Client: The target is an AraC effector-binding domain-containing protein from Bacillaceae: MSKEVYMIGEIRTNNFSDKELFEKIESLWSKTNDLNIENDMKYGIYHHYESNYRGDYTLTVATETPVSNEKFVIPDQEYAVFECLQDEHSIGETWKKIWQLEEEKKLNRKYSLDFEKYYPDGKVEIHIVIL

The starting nanobody is: EVQLVESGGGLVQPGGSLTLSCAASGSFIGIYIMAWYRQAPGKKRELVAEIGRGGSKKYMDSVKGRFTISRDNAKNSVYLQMNSLRAEDTAVYYCAAIGSFSPGGEGVHWGQGTLVTVSS

Co-folded model of the target and the binder:
Amino acid sequence: MSKEVYMIGEIRTNNFSDKELFEKIESLWSKTNDLNIENDMKYGIYHHYESNYRGDYTLTVATETPVSNEKFVIPDQEYAVFECLQDEHSIGETWKKIWQLEEEKKLNRKYSLDFEKYYPDGKVEIHIVIL
Amino acid sequence: EVQLVESGGGLVQPGGSLTLSCAASGSFIGIYIMAWYRQAPGKKRELVAEIGRGGSKKYMDSVKGRFTISRDNAKNSVYLQMNSLRAEDTAVYYCAAIGSFSPGGEGVHWGQGTLVTVSS
Repeated sequence: MSKEVYMIGEIRTNNFSDKELFEKIESLWSKTNDLNIENDMKYGIYHHYESNYRGDYTLTVATETPVSNEKFVIPDQEYAVFECLQDEHSIGETWKKIWQLEEEKKLNRKYSLDFEKYYPDGKVEIHIVIL
Repeated sequence: EVQLVESGGGLVQPGGSLTLSCAASGSFIGIYIMAWYRQAPGKKRELVAEIGRGGSKKYMDSVKGRFTISRDNAKNSVYLQMNSLRAEDTAVYYCAAIGSFSPGGEGVHWGQGTLVTVSS
């Protein structure tokens, strides 16, 4: 079943060539500060991939609370779900593991749309669309 | 950019207790690993306690059983409960937000620090 969320903002970037990657991601997430959504589910949505994980992509931040009139649809797809584990403290470390699995041909990614799901208690999951 | 402001430091006698608070603004702390570091005069800054996004905790050996780190993402805040304080715990304590959003997007944000003095 697809899921509607409400868009807060978005950026276009590249993990390998954008020298301001960290600042852009932080600035995007900072838009959540004044929305009173601390207890809401939040989403980091990766889409419009130029190619694979080495190419340009769009990152959209969204939430379940109707904070805007701009809706975004997370499609009903088959997702492999990766939880951020204790020995992988950062979201980036979980992405590195996903990329490694992909390079080892143990994960077949579709590259249509992937997302991070942020729980109010601090749990984070990464959902990857698979073939 | 996330800003971190520590409070709760002060002068305390050995065996006493303090609660340090770290109030964050400018970004949701749920995207960071949060930590407390300390730096005593003439020493390197050292990790005291760390709390992951999902609540997992890690402590330096000398504070295990005496210190407790916690986070309240809803209040955008992090805490360090310090019990059974000793003279060697005297230091400036820093809150840190550790961001690692992708392999190329790593950074640490520091507070300005709060002084804890343990003295008779």

Where do they meet?

Consultant: Numbering each chain sequentially, the binder's CDR1 and CDR3 loops lie against a helical stretch bearing target Phe22, Ile25, Glu26 and Trp29, while CDR1 and CDR2 meet target His89 in a loop. All structures here are computed, and every verdict on binding rests on a predicted score, not a measurement.

Client: What does alanine in place of Ile33 do?

Consultant: This CDR1 isoleucine rests against target His89. The substitution is expected to reduce affinity sharply. No reliable pose emerges, but alanine is probably too short to support the histidine ring.

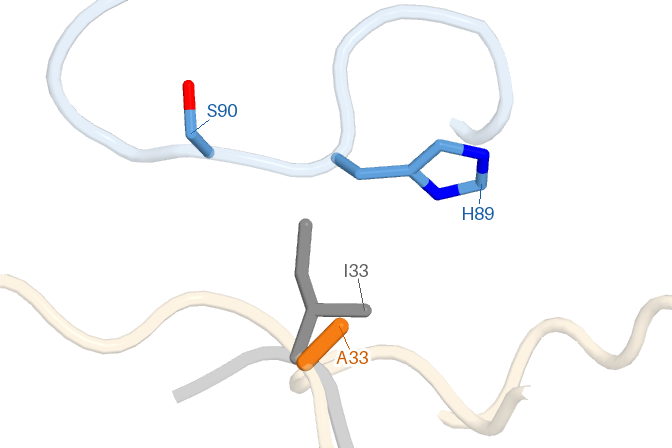
Alanine in place of Ile33, overlaid on the earlier pose near target His89 and Ser90, with the old side chain gray, the new orange and target residues blue. These views use one predicted model apiece and draw its polar contacts as dashes; the text goes by what most predictions agree on, which may be fewer bonds.

Client: And tyrosine in place of Glu50?

Consultant: Glu50, in CDR2, hydrogen-bonds to target His89. The predicted effect is strongly negative. The binder's placement becomes uncertain; a bulky phenol may be unable to reproduce the carboxylate's bond.

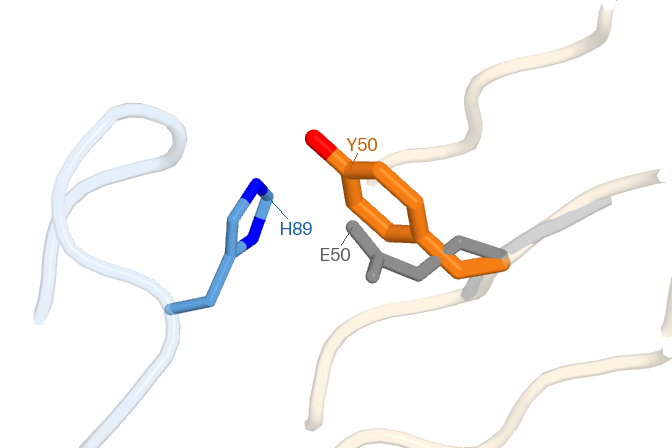
Tyrosine in place of Glu50, overlaid on the earlier pose beside target His89.

Client: What about asparagine in place of Ser102?

Consultant: This CDR3 serine grazes target Leu21 and Gly92. The variant is far inferior by the score. It has no dependable pose, and those faint contacts do not explain the loss.

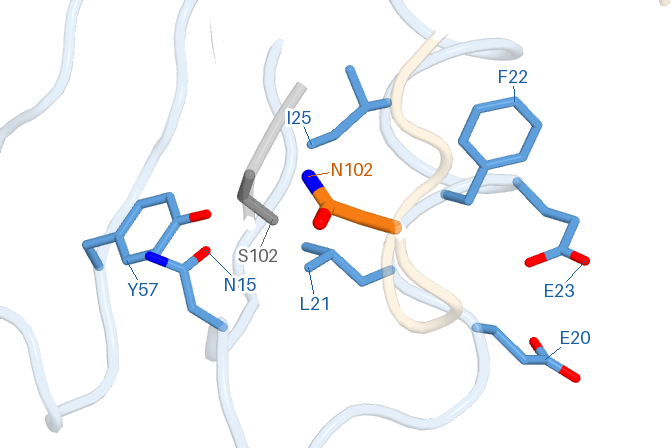
Asparagine in place of Ser102, overlaid on the earlier pose near target Leu21, Phe22 and Ile25.

Client: Leucine in place of Phe101?

Consultant: The CDR3 ring lies against target Phe22, Ile25 and Glu26. Leucine is expected to reduce affinity greatly. Its contacts are unresolved, but it may cover this helix less well than a broad aromatic face.

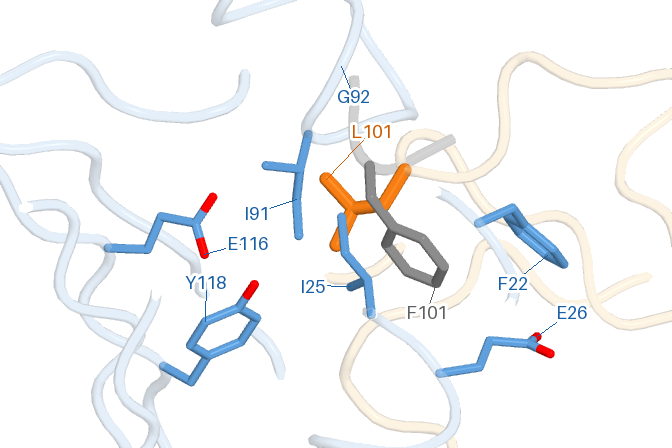
Leucine in place of Phe101, overlaid on the earlier pose near target Phe22, Ile25 and Glu26.

Client: How does tyrosine in place of Ser102 fare?

Consultant: Compared with serine, which skims target Leu21 and Gly92, the predicted effect is neutral, so serine stays. Tyrosine leans on target Phe22 and Ile25 and hydrogen-bonds to the Phe22 backbone. Extra contacts thus need not help, and size alone seems not to explain the asparagine result.

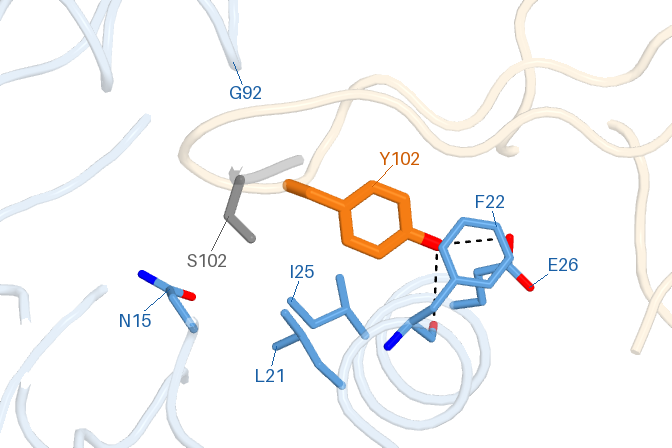
Tyrosine in place of Ser102, with target Leu21, Phe22 and Ile25.

Client: Take valine in place of Ile31 together with lysine in place of Arg53.

Consultant: Ile31 in CDR1 contacts target Trp29; Arg53 in CDR2 brushes target Glu88, Ile91 and Val124. By the score, the pair is far inferior, and no trustworthy pose results. Lost ring packing or arginine's lost reach could be responsible; this trial cannot separate them.

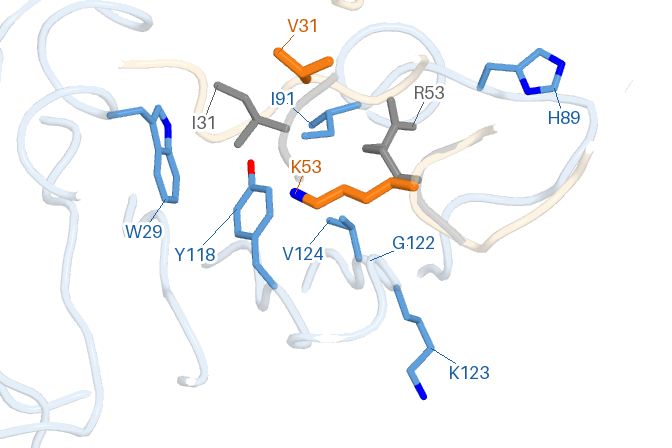
Valine in place of Ile31 and lysine in place of Arg53, overlaid on the earlier pose near target Trp29, Ile91 and Val124.

Client: Tyrosine in place of Ser100, with leucine in place of Gly107?

Consultant: These CDR3 residues lightly touch target Ile91 and Phe22, respectively. Together the substitutions are expected to reduce affinity steeply. The pose is uncertain; added bulk might crowd the loop, though neither can be blamed alone.

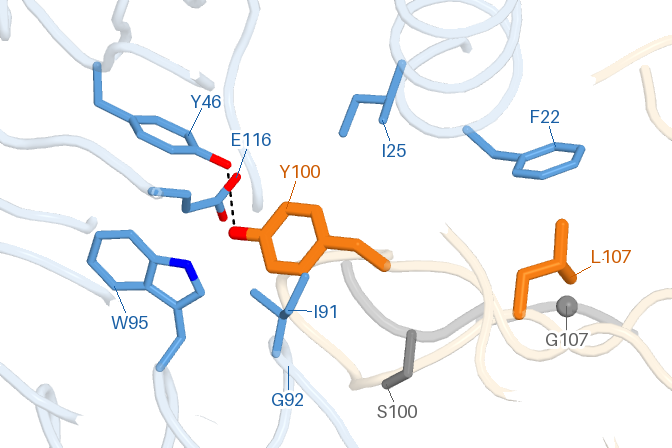
Tyrosine in place of Ser100 and leucine in place of Gly107, with target Phe22 and Ile91.

Client: What of valine in place of Ile33?

Consultant: That trims one carbon from the side chain against target His89. The predicted effect is strongly negative, with no settled pose. Taken with alanine, this suggests the contact needs isoleucine's full length.

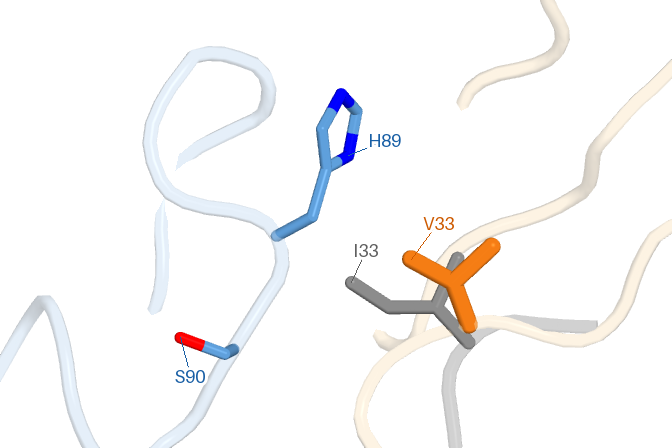
Valine in place of Ile33, overlaid on the earlier pose near target His89 and Ser90.

Client: Alanine in place of Gly104?

Consultant: This CDR3 glycine just reaches target Leu21. Alanine is expected to enhance affinity, and the variant replaces the start as the best design so far. It grazes target Asn15 and Leu21, while binder Asn73 gains contact with target Glu38. With so little direct packing, the methyl group may act by restraining the loop.

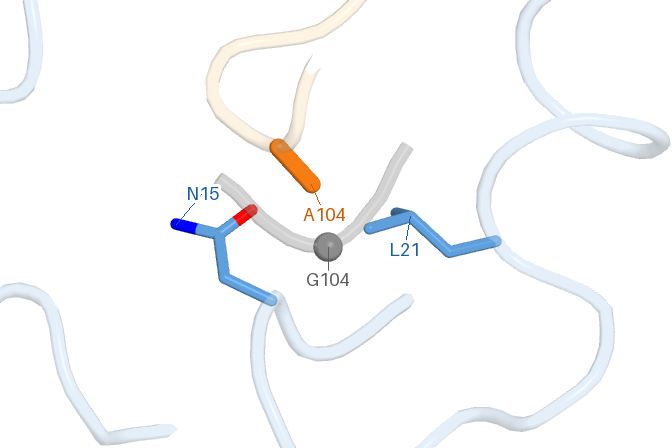
Alanine in place of Gly104, with target Asn15 and Leu21.

Client: On that background, methionine in place of Glu106?

Consultant: Glu106, in CDR3, sits against target His89 and hydrogen-bonds to it. Methionine is far inferior by the score. It cannot be placed reliably, but losing the carboxylate plausibly deprives the histidine of a polar partner.

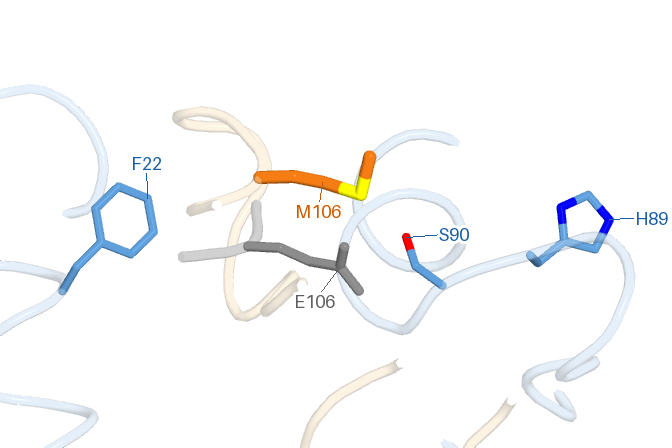
Methionine in place of Glu106, with target Phe22, His89 and Ser90.

Client: How about threonine in place of Phe28, plus lysine in place of Gly107?

Consultant: Phe28 in CDR1 rests on target Asn33, and Gly107 hardly meets target Phe22. The predicted effect is positive, so both join Ala104 in the best design so far. Thr28 keeps the Asn33 contact and adds a hydrogen bond, while Lys107 lies against Phe22. A hydroxyl suits an amide, and lysine's hydrocarbon stem can cover a ring, so either could contribute.

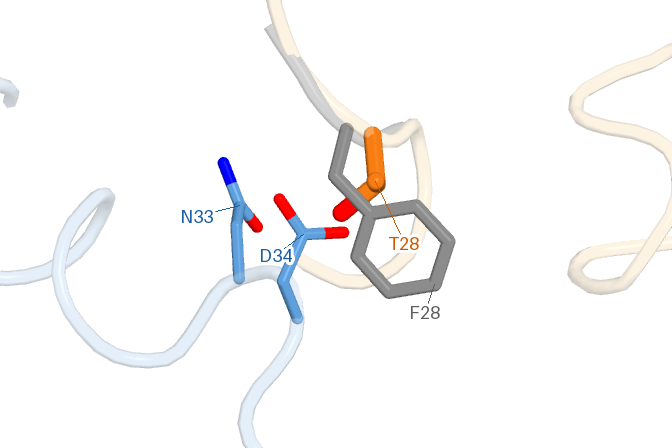
Threonine in place of Phe28, with target Asn33 and Asp34.

Client: Phenylalanine in place of Gly99?

Consultant: Gly99, in CDR3, makes only glancing contact with target Phe22. The variant is superior by the score and becomes the best design so far. Phe99 settles against target Ile25, Glu26 and Trp29. Binder Phe101 leaves target Phe22, Ile25 and Glu26 for Ile91 and Tyr118, and binder Ser102 now meets Phe22. The two rings probably bury more nonpolar surface than one.

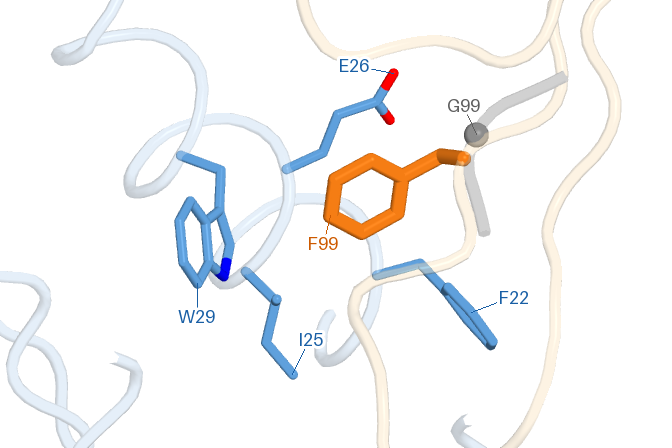
Phenylalanine in place of Gly99, with target Phe22, Ile25, Glu26 and Trp29.

Client: And valine in place of Glu106?

Consultant: The glutamate still touches and hydrogen-bonds to target His89. Valine is expected to reduce affinity greatly. It contacts target Glu88 and His89 without that bond. Binder Tyr37 and Ile98 gain contacts with Glu88, but binder Ile33 loses both target residues, and binder Glu50 loses its His89 bond and sits near the like-charged Glu88. The polar network around this loop appears to unravel.

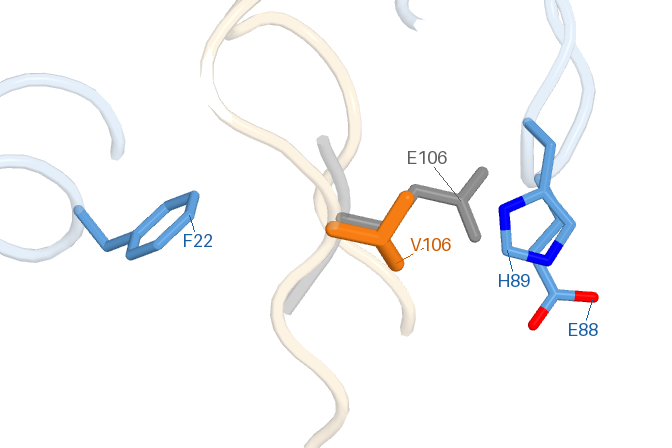
Valine in place of Glu106, with target Glu88 and His89.

Client: Aspartate in place of Glu106?

Consultant: This shortens the side chain bonded to target His89. Predicted affinity is about unchanged, and glutamate stays. Aspartate keeps the bond, although binder Phe101 and His109 lose packing against target Ile91 and Glu26, respectively. Beside methionine and valine, this suggests the carboxylate matters more than its reach.

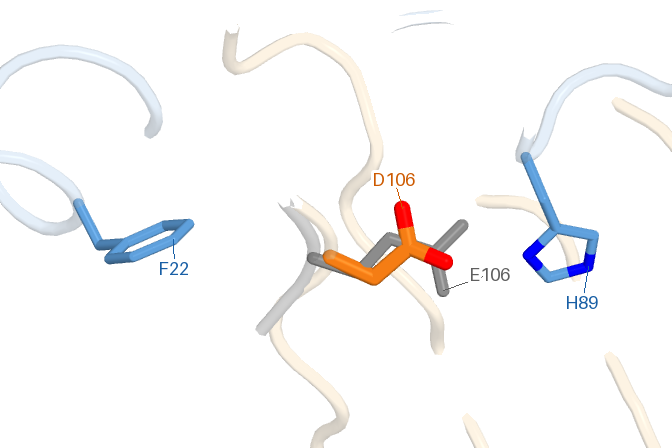
Aspartate in place of Glu106, with target Phe22 and His89.

Client: Isoleucine in place of Ser100, with tyrosine in place of Phe101?

Consultant: Ser100 now hydrogen-bonds to the backbone of target Glu88, and Phe101 contacts target Trp29, Ile91 and Tyr118. The pair is about level by the score and is not carried forward. Ile100 trades the bond for packing against Glu88 and Ile91, while Tyr101 keeps only Trp29 and Tyr118. Gains and losses may cancel.

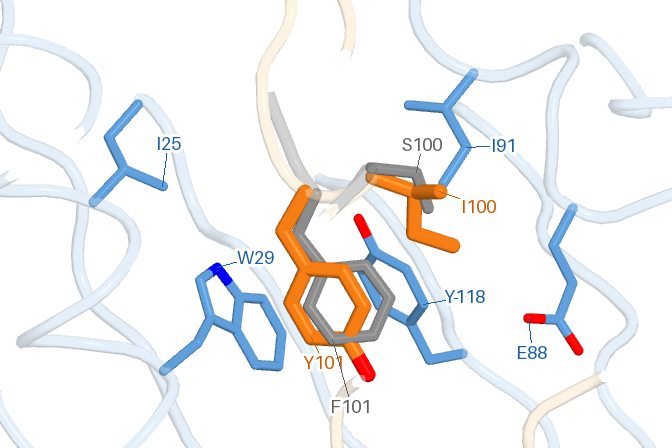
Isoleucine in place of Ser100 and tyrosine in place of Phe101, with target Trp29, Glu88, Ile91 and Tyr118.

Client: Which design ranks highest overall?

Consultant: The one carrying Thr28, Phe99, Ala104 and Lys107, which is far superior to the start by the score and has a confidently predicted interface: EVQLVESGGGLVQPGGSLTLSCAASGSTIGIYIMAWYRQAPGKKRELVAEIGRGGSKKYMDSVKGRFTISRDNAKNSVYLQMNSLRAEDTAVYYCAAIFSFSPAGEKVHWGQGTLVTVSS

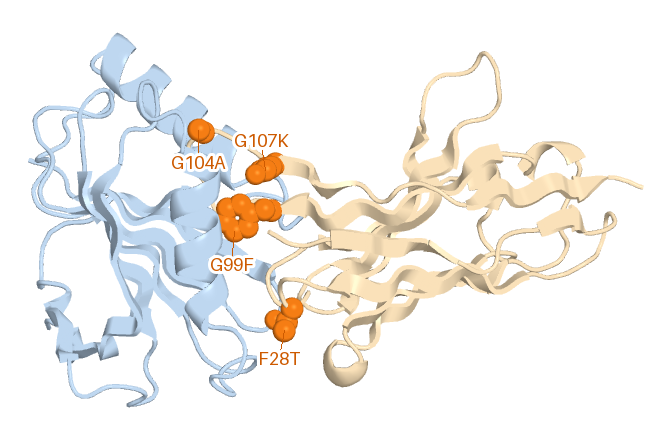
The whole final complex, with the target pale blue, the binder pale orange and side chains that differ from the start as orange spheres.

Client: What does this target want from a binder?

Consultant: The predictions favor aromatic rings at binder positions 99 and 101, covering target Ile25, Trp29, Ile91 and Tyr118. Around target His89, they favor isoleucine at binder position 33 and carboxylates at 50 and 106. They also favor alanine at 104 and, as a pair, Thr28 and Lys107 against target Asn33 and Phe22.

In the final model, binder Tyr32 and His109 hydrogen-bond to target Glu26, and binder Arg53 and Lys58 form salt bridges with target Glu88 and Asp87, though no trial isolates these.

The predictions argue against shortening Ile33, tyrosine at 50 and nonpolar residues at 106. On the starting background, they also disfavor leucine at 101, asparagine at 102, Val31 with Lys53, and Tyr100 with Leu107.